Mutations in a minibinder against a bacterial DUF86 domain-containing protein

The binder covered a mostly helical surface of a bacterial DUF86 domain-containing protein, where leucine, isoleucine, methionine and tryptophan side chains lay among charged and polar ones. All structures and outcomes here were predicted, and none was measured.

Target sequence: MVEADVLRRRIDALLDYLNRLEPFGAVDRTKFIAERDVHHLAERYLHLATESALDIANQLIADAGLEAPNTYRDAFAILTKHGVLDEELGKRLQLWAGMRNILVRLYLDIDHGITWDTIRNDLGDLRRLAEIAAAKL

Starting binder, 75 residues: QKRPGFSNFERAIIKATILAVRRRRGEDDDDEEEDDDVDFAIDELEEQDPSDLSDEDKEILEELKEFRRRRRRRR

The two are predicted to dock like this:
């Protein structure tokens, strides 16, 4: 059975979260940090984006019959090892596994400057993952 | 001239990792994802030339190493 419909829905979800996140990087940094409703919403979308990225990675691993990852970071390392991700993107996505863990562990105490910086500067890594997954359809 | 490799994103992840370690309450349970995050942060800091690490970076590195040593001794 072809799993293309599930992968397509995962990719569409990730792209939707990224599109909703992008305007938050244009919010003044001090305002983002100070305004609870602003950074809480952005960080919820950021968390959902990281979960979608991990779901895509795990689906790519399963579809290719690759070994099971031990941690979220390992999922991206496996895809890199097998040439699905180039080394540069693979390293950056391994940082994104760390970001997901931070969002889970620190959600009431997260440094909102870090999340603003990430939204402003680093979402392209997740867009590249979506492109790579889309090319597999 | 700047050295390649130690990006702002890497710095953000490392700083958030030490924040999570500092805020840990119960120190008894294994957490494979947290241990992996700590190992990664140590590796990234150790990859840098020591002369490129700030005093804060050096303190973070030593604190992460101490956390890892305690976890390995406690199991």
């Amino acid at each position: 059975m072809v799993e293309a419909d599930v992968l397509r829905r995962r990719i569409d979800a990730l792209l939707d979260y990224l599109n909703r996140l992008e305007p938050f990087g244009a919010v003044d940094r001090t305002k983002f940090i100070a305004e609870r409703d602003v950074h809480h919403l952005a960080e919820r979308y950021l968390h959902l984006a990281t979960e979608s990225a991990l779901d895509i990675a795990n689906q790519l691993i399963a579809d290719a019959g690759l070994e099971a990852p031990n941690t979220y970071r390992d999922a991206f390392a496996i895809l890199t090892k097998h040439g699905v991700l180039d080394e540069e993107l693979g390293k950056r996505l391994q940082l994104w596994a760390g970001m997901r863990n931070i969002l889970v562990r620190l959600y009431l105490d997260i440094d909102h400057g870090i999340t603003w910086d990430t939204i402003r500067n680093d979402l392209g890594d997740l867009r590249r993952l979506a492109e790579i997954a889309a090319a597999k359809l | 001239q700047k050295r390649p490799g130690f990006s702002n994103f890497e710095r953000a992840i490392i700083k958030a990792t030490i924040l999570a370690v500092r805020r840990r309450r119960g120190e008894d349970d294994d957490d494979e994802e947290e241990d992996d995050d700590v190992d990664f942060a140590i590796d990234e800091l150790e990859e840098q030339d020591p002369s490129d690490l700030s005093d804060e970076d050096k303190e973070i590195l030593e604190e992460l190493k101490e956390f890892r040593r305690r976890r390995r001794r406690r199991r």

Binder helix 1 ran along target L95, M99, I102, L106 and I114, while the acidic helix 2 faced target T71, Y72, R73, N101 and R105. Each mutant was made from and compared with the parent sequence, meaning the best design up to that point.

1. The F40->L mutant showed poorer predicted binding. In helix 2, leucine still lay against target R73 and L95, as phenylalanine had. Binder D37 lost its salt bridge to target R73 and binder E34 left target R105, although new salt bridges formed elsewhere. The broader ring may have seated the helix better.

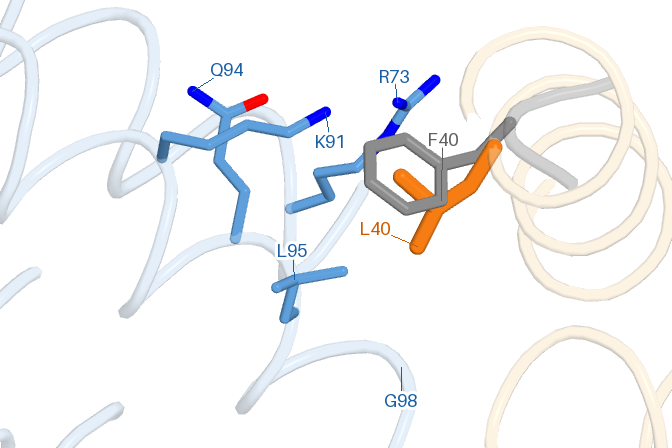
F40->L, with the old side chain gray, the new one orange, and target R73, Q94, L95 and their neighbours blue. Each close-up shows one of several predicted models, with close polar atoms joined by dashes; only those that persist from model to model count as bonds in the text.

2. Once E33->L was introduced, the modelled binder held the target more loosely. This helix 2 glutamate had rested on target T71 and Y72, hydrogen bonding to the Y72 backbone and to N101. A leucine side chain cannot form such bonds, and this one found no lasting contact.

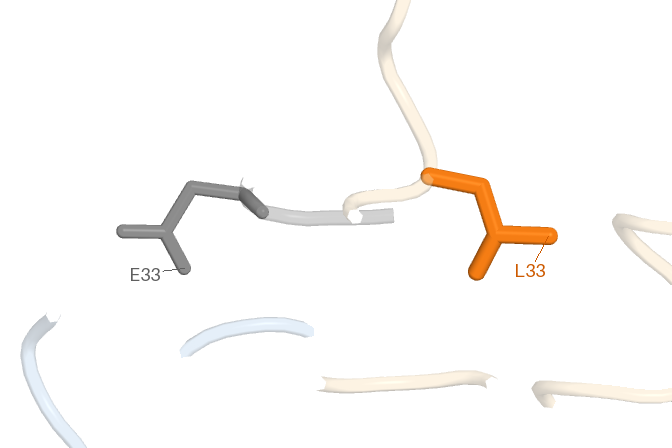
E33->L, with the old binder overlaid on the new pose and no target residue near enough to draw.

3. With F9->Y, A12->L, A16->Y and D37->S, the binder was expected to bind far less tightly. In helix 1, F9 had nestled among target L95, W96, T118 and D122, while the alanines met target I114 and I102. The mutant could not be placed reliably. Larger side chains may have crowded this face, but no single mutation could be blamed.

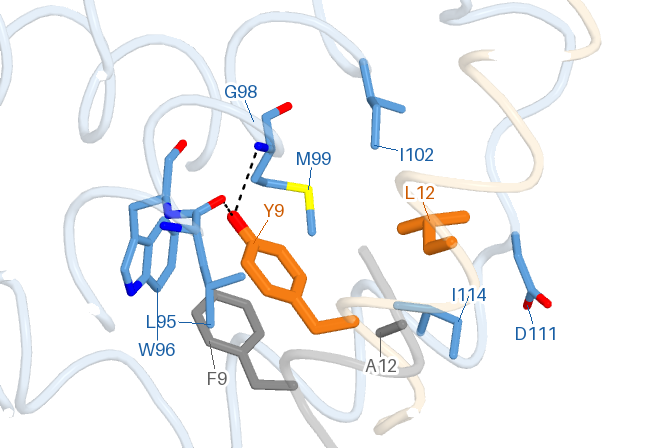
F9->Y and A12->L, with target L95, W96, M99 and I114.

4. With I13->R applied, predicted binding was greatly reduced. The helix 1 isoleucine had covered target L95, G98, M99 and I102, and the mutant had no dependable binding position. This nonpolar patch probably offered nothing to compensate for burying a charge.

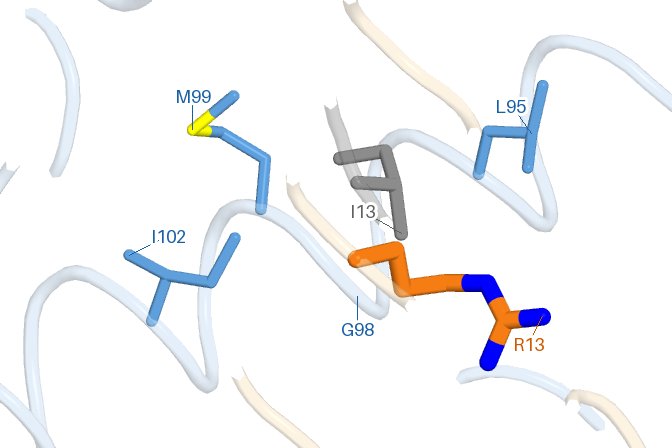
I13->R, with target L95, G98, M99 and I102.

5. Computed binding after E33->H was weaker. Histidine leaned on target R105 and gave up the hydrogen bonds to target Y72 and N101. Polarity alone seemed insufficient without glutamate's reach and carboxylate.

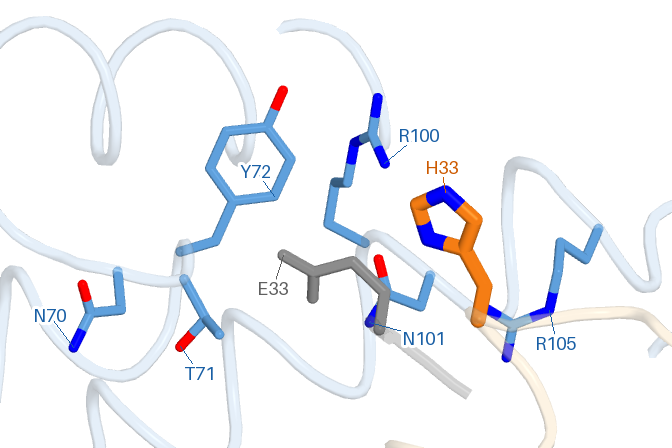
E33->H, with target T71, Y72, N101 and R105.

6. The mutant carrying A16->R, A20->D, D31->W and E33->N showed much poorer predicted binding. The alanines had faced target I102 and L106, and binder loop residue D31 had paired with target R105. No credible complex emerged. Charges on the nonpolar face of helix 1 and removal of the acids at binder positions 31 and 33 were both plausible causes.

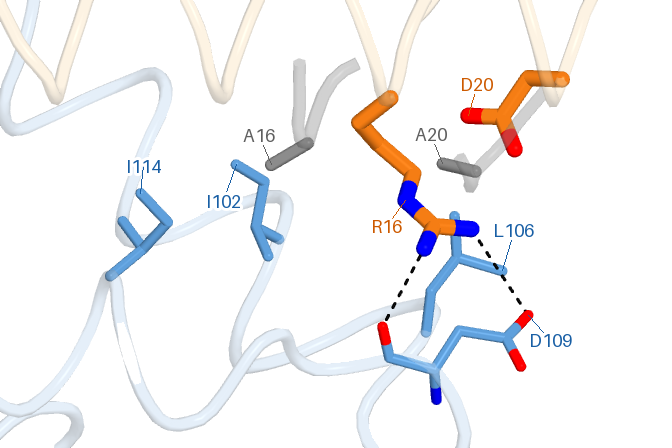
A16->R and A20->D, with target I102, L106, D109 and I114.

7. Once A12->T and E32->D were made, the modelled binder held the target about as before. Threonine kept alanine's contact with target I114, while the shorter aspartate only grazed target T71, where glutamate had rested. Both modest changes appeared tolerated, but neither was carried forward.

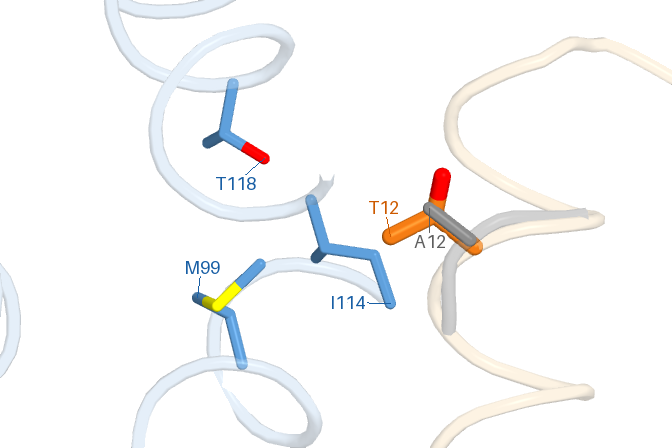
A12->T, with target M99, I114 and T118.

8. With A16->S, D37->R, E44->R and E47->D, the binder was expected to bind far less tightly. Binder D37 had formed a salt bridge with target R73 and a hydrogen bond with target N101, and the glutamates had brushed target K91. The new arginines may have been repelled by this basic surface, though the mutant's placement was too uncertain to tell.

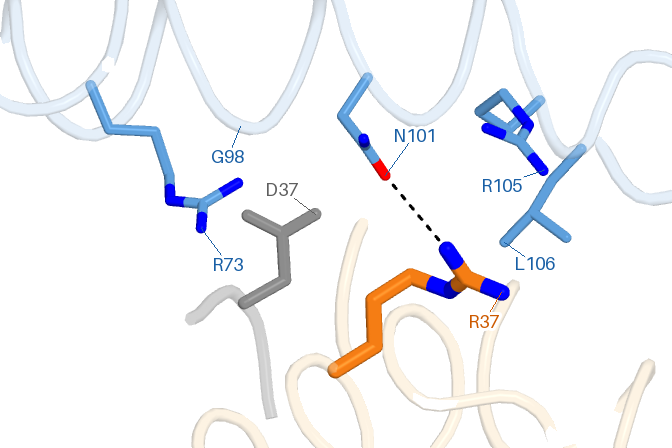
D37->R, with target R73, N101 and R105.

9. With D31->Q and E33->Y applied, predicted binding was reduced. Neutral glutamine lost the salt bridge to target R105, and tyrosine lay against that arginine instead of bonding to target Y72 and N101. This fitted a preference for glutamate at binder position 33, although either mutation could have contributed.

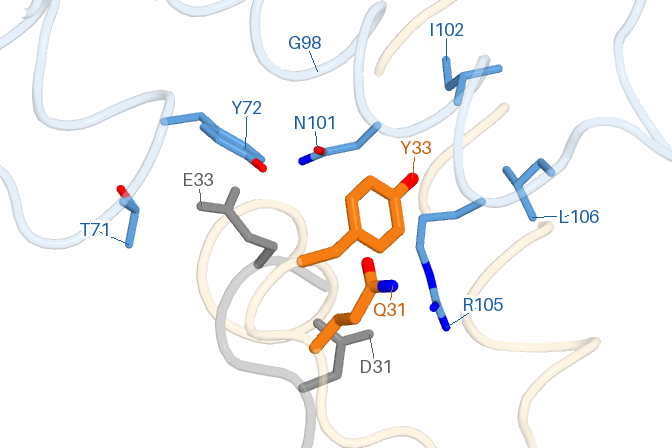
E33->Y and D31->Q, with target T71, Y72, N101 and R105.

10. Computed binding after F9->Y, A12->Q, D31->F and F40->Y was much weaker. Both phenylalanines had touched target L95, so the added hydroxyls may have been costly to bury. The acid that paired with target R105 was also gone. Without a trustworthy model of the complex, these explanations stayed tentative.

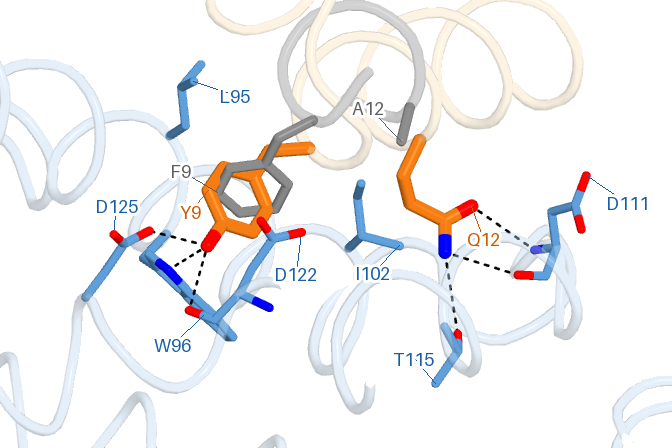
F9->Y and A12->Q, with target L95, W96, I102 and D122.

11. The E44->L mutant showed better predicted binding and became the parent sequence. In helix 2, glutamate had only skimmed target K91, and leucine lightly touched both K91 and L95. A nonpolar side chain may have suited the rim of the hydrophobic patch, but such faint contacts did not fully explain the gain.

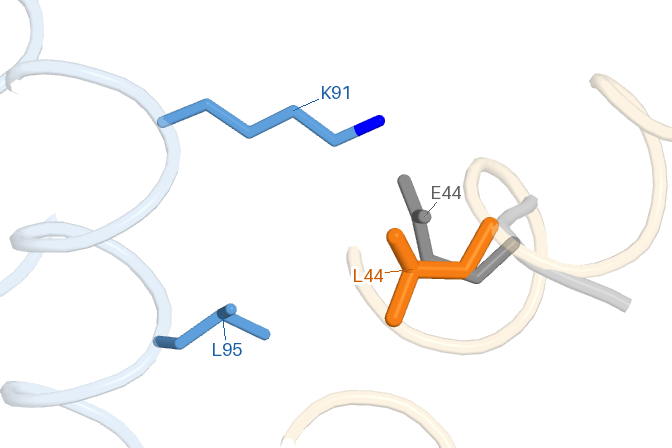
E44->L, with target K91 and L95.

12. Once F9->V, I13->K, K15->Y and E33->W were introduced, the binder was predicted to hold the target far more loosely. In the parent sequence, K15 had formed a salt bridge with target D111. The mutant, which could not be positioned with confidence, also lacked the binder's F9 ring and E33 carboxylate. Lysine at binder position 13 probably suffered as arginine had.

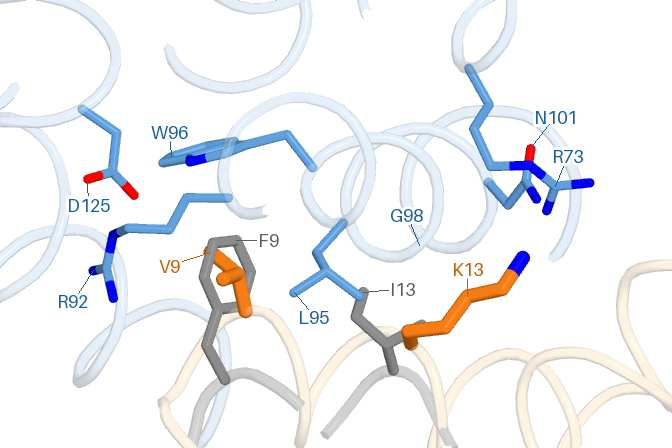
F9->V and I13->K, with target L95, W96 and G98.

13. With F9->E, E10->I, F40->W and E47->L, the binder was expected to bind much less tightly. Binder E10 and E47 had paired with target K91, and binder F40 had covered target R73, Q94 and L95. No reliable arrangement was found. Removing those acids and putting a charge in the largely nonpolar seat of binder F9 may both have hurt.

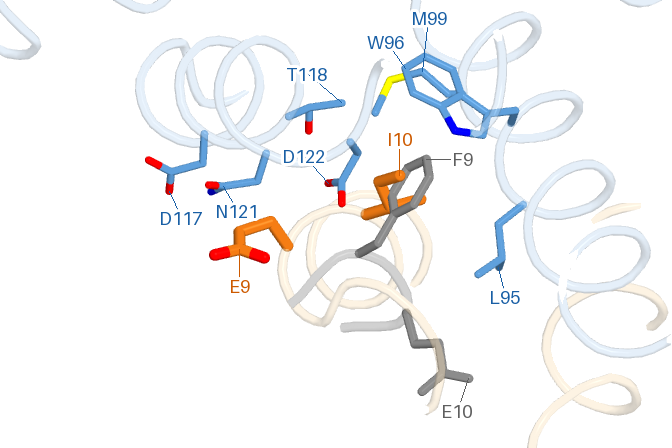
F9->E and E10->I, with target L95, W96, M99, T118 and D122.

14. With F9->S applied, modelled binding was reduced. Phenylalanine had reached target L95, W96, M99, T118 and D122, whereas serine retained only L95. The small polar side chain presumably left this hollow underfilled.

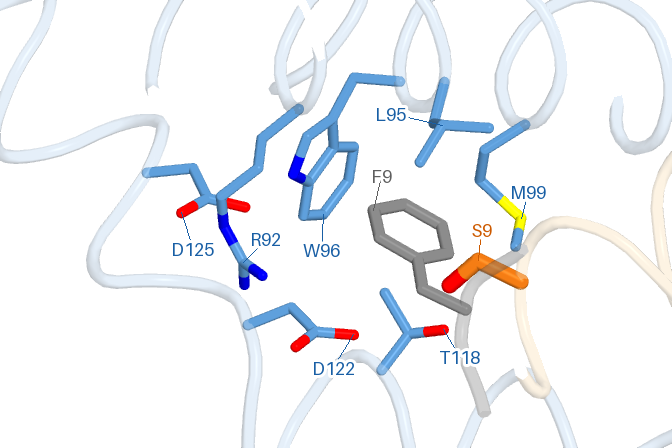
F9->S, with target L95, W96, M99, T118 and D122.

15. Predicted binding after A12->G and A20->L was stronger, and both joined L44 in the parent sequence. Alanine at binder position 20 had met only target L106, while leucine also reached target R105. Glycine merely brushed target I102 and I114, loosening the former contact with I114. The extra nonpolar surface of leucine may have helped, but neither mutation was tested alone.

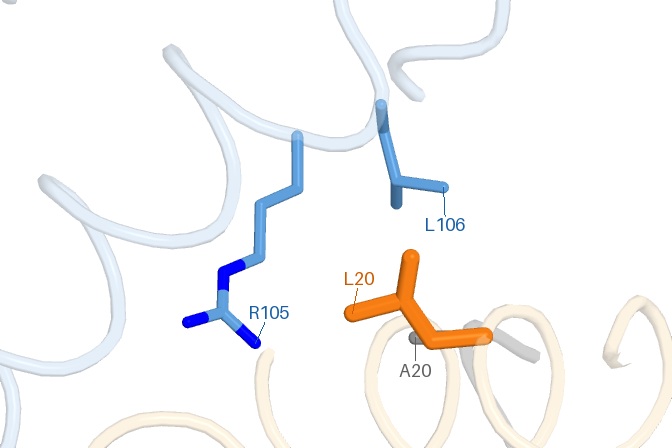
A20->L, with target R105 and L106.

16. The A41->L mutant showed poorer computed binding. Neither residue at this helix 2 position made lasting contact with the target, yet helix 1 contacts shifted: binder F9 left target M99, binder L19 left target L106, and binder I13 gained target M99 and I102. The added bulk may have changed how the binder's helices fitted together.

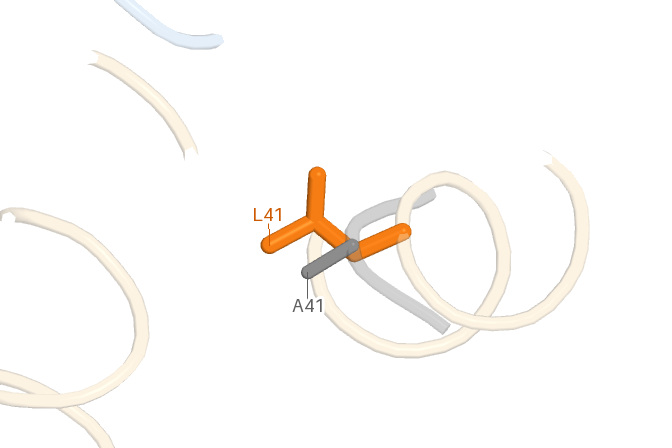
A41->L, with no target residue near enough to draw.

17. Once A16->L was made, the modelled binder held the target about as before. Leucine extended alanine's contact with target I102 to M99 and I114, but binder K15 lost its salt bridge to target D111 and binder F9 left target M99. Gains and losses may have cancelled, and the parent sequence was kept.

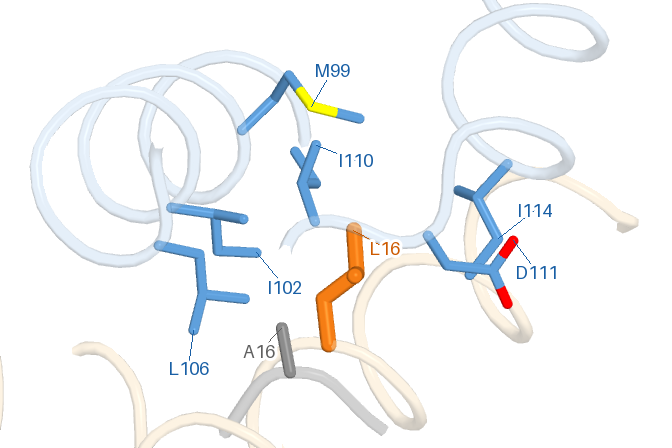
A16->L, with target M99, I102, D111 and I114.

18. With A16->L, R24->A, E34->L and D37->T, the binder was expected to bind far more tightly, and all four were carried forward. Binder L16 now lay among target M99, I102, I110, D111 and I114. Binder L34 rested against target R105, which glutamate had only grazed, and T37 kept a hydrogen bond to target N101 while giving up the salt bridge to target R73. The backbone of binder E33 gained a hydrogen bond to target N101, and binder position 24 had no stable contact before or after. Since A16->L alone had changed little, the gain apparently needed at least one of the other mutations, perhaps through a closer seating of helix 2.

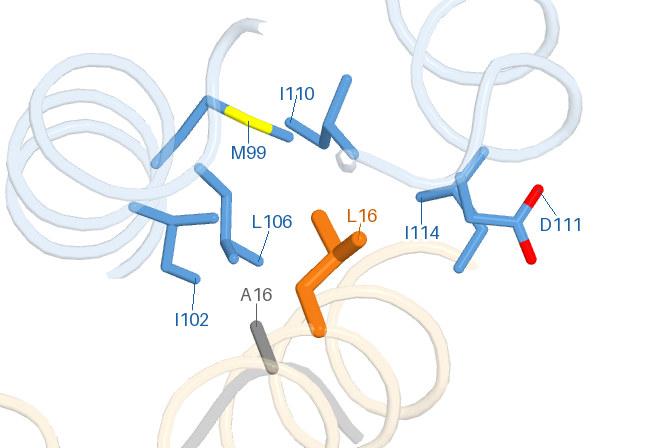
A16->L, with target M99, I102, I110, D111 and I114.

The best design overall was mutant 18, which carried A12->G, A16->L, A20->L, R24->A, E34->L, D37->T and E44->L. It was predicted to bind far better than the starting binder, and its interface was modelled with confidence.

Final binder: QKRPGFSNFERGIIKLTILLVRRARGEDDDDEELDDTVDFAIDLLEEQDPSDLSDEDKEILEELKEFRRRRRRRR

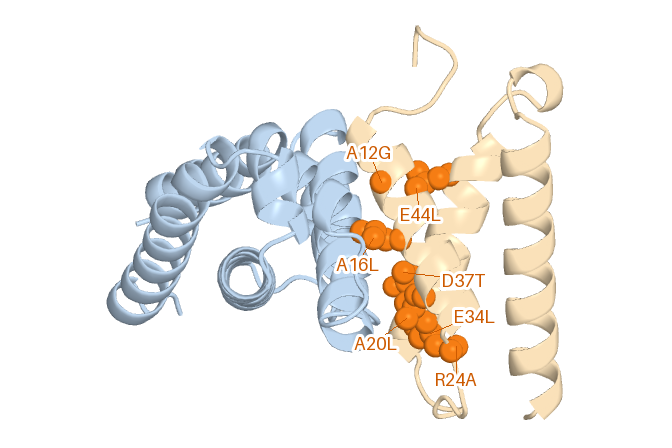
The whole final complex, with the target pale blue, the binder pale orange and side chains that differ from the start as orange spheres.

The predictions favored a nonpolar face on binder helix 1, with phenylalanine at position 9 against target L95 and W96, and isoleucine at 13 over target L95 and M99. Leucines at binder positions 16 and 20 extended that face toward target I102, I114 and L106, although both entered only alongside other mutations. In helix 2, they favored glutamate at 33 for hydrogen bonds to target Y72 and N101, phenylalanine over leucine at 40, and leucine over glutamate at 44. Binder L34 and T37 suited target R105 and N101 as part of a combination, and binder R23, D31 and D36 retained salt bridges to target D109, R105 and R73, respectively. The changes to avoid in the binder were a positive charge at 13, a small polar residue at 9, replacement of E33, and leucine at 41, even though that position had no lasting contact with the target.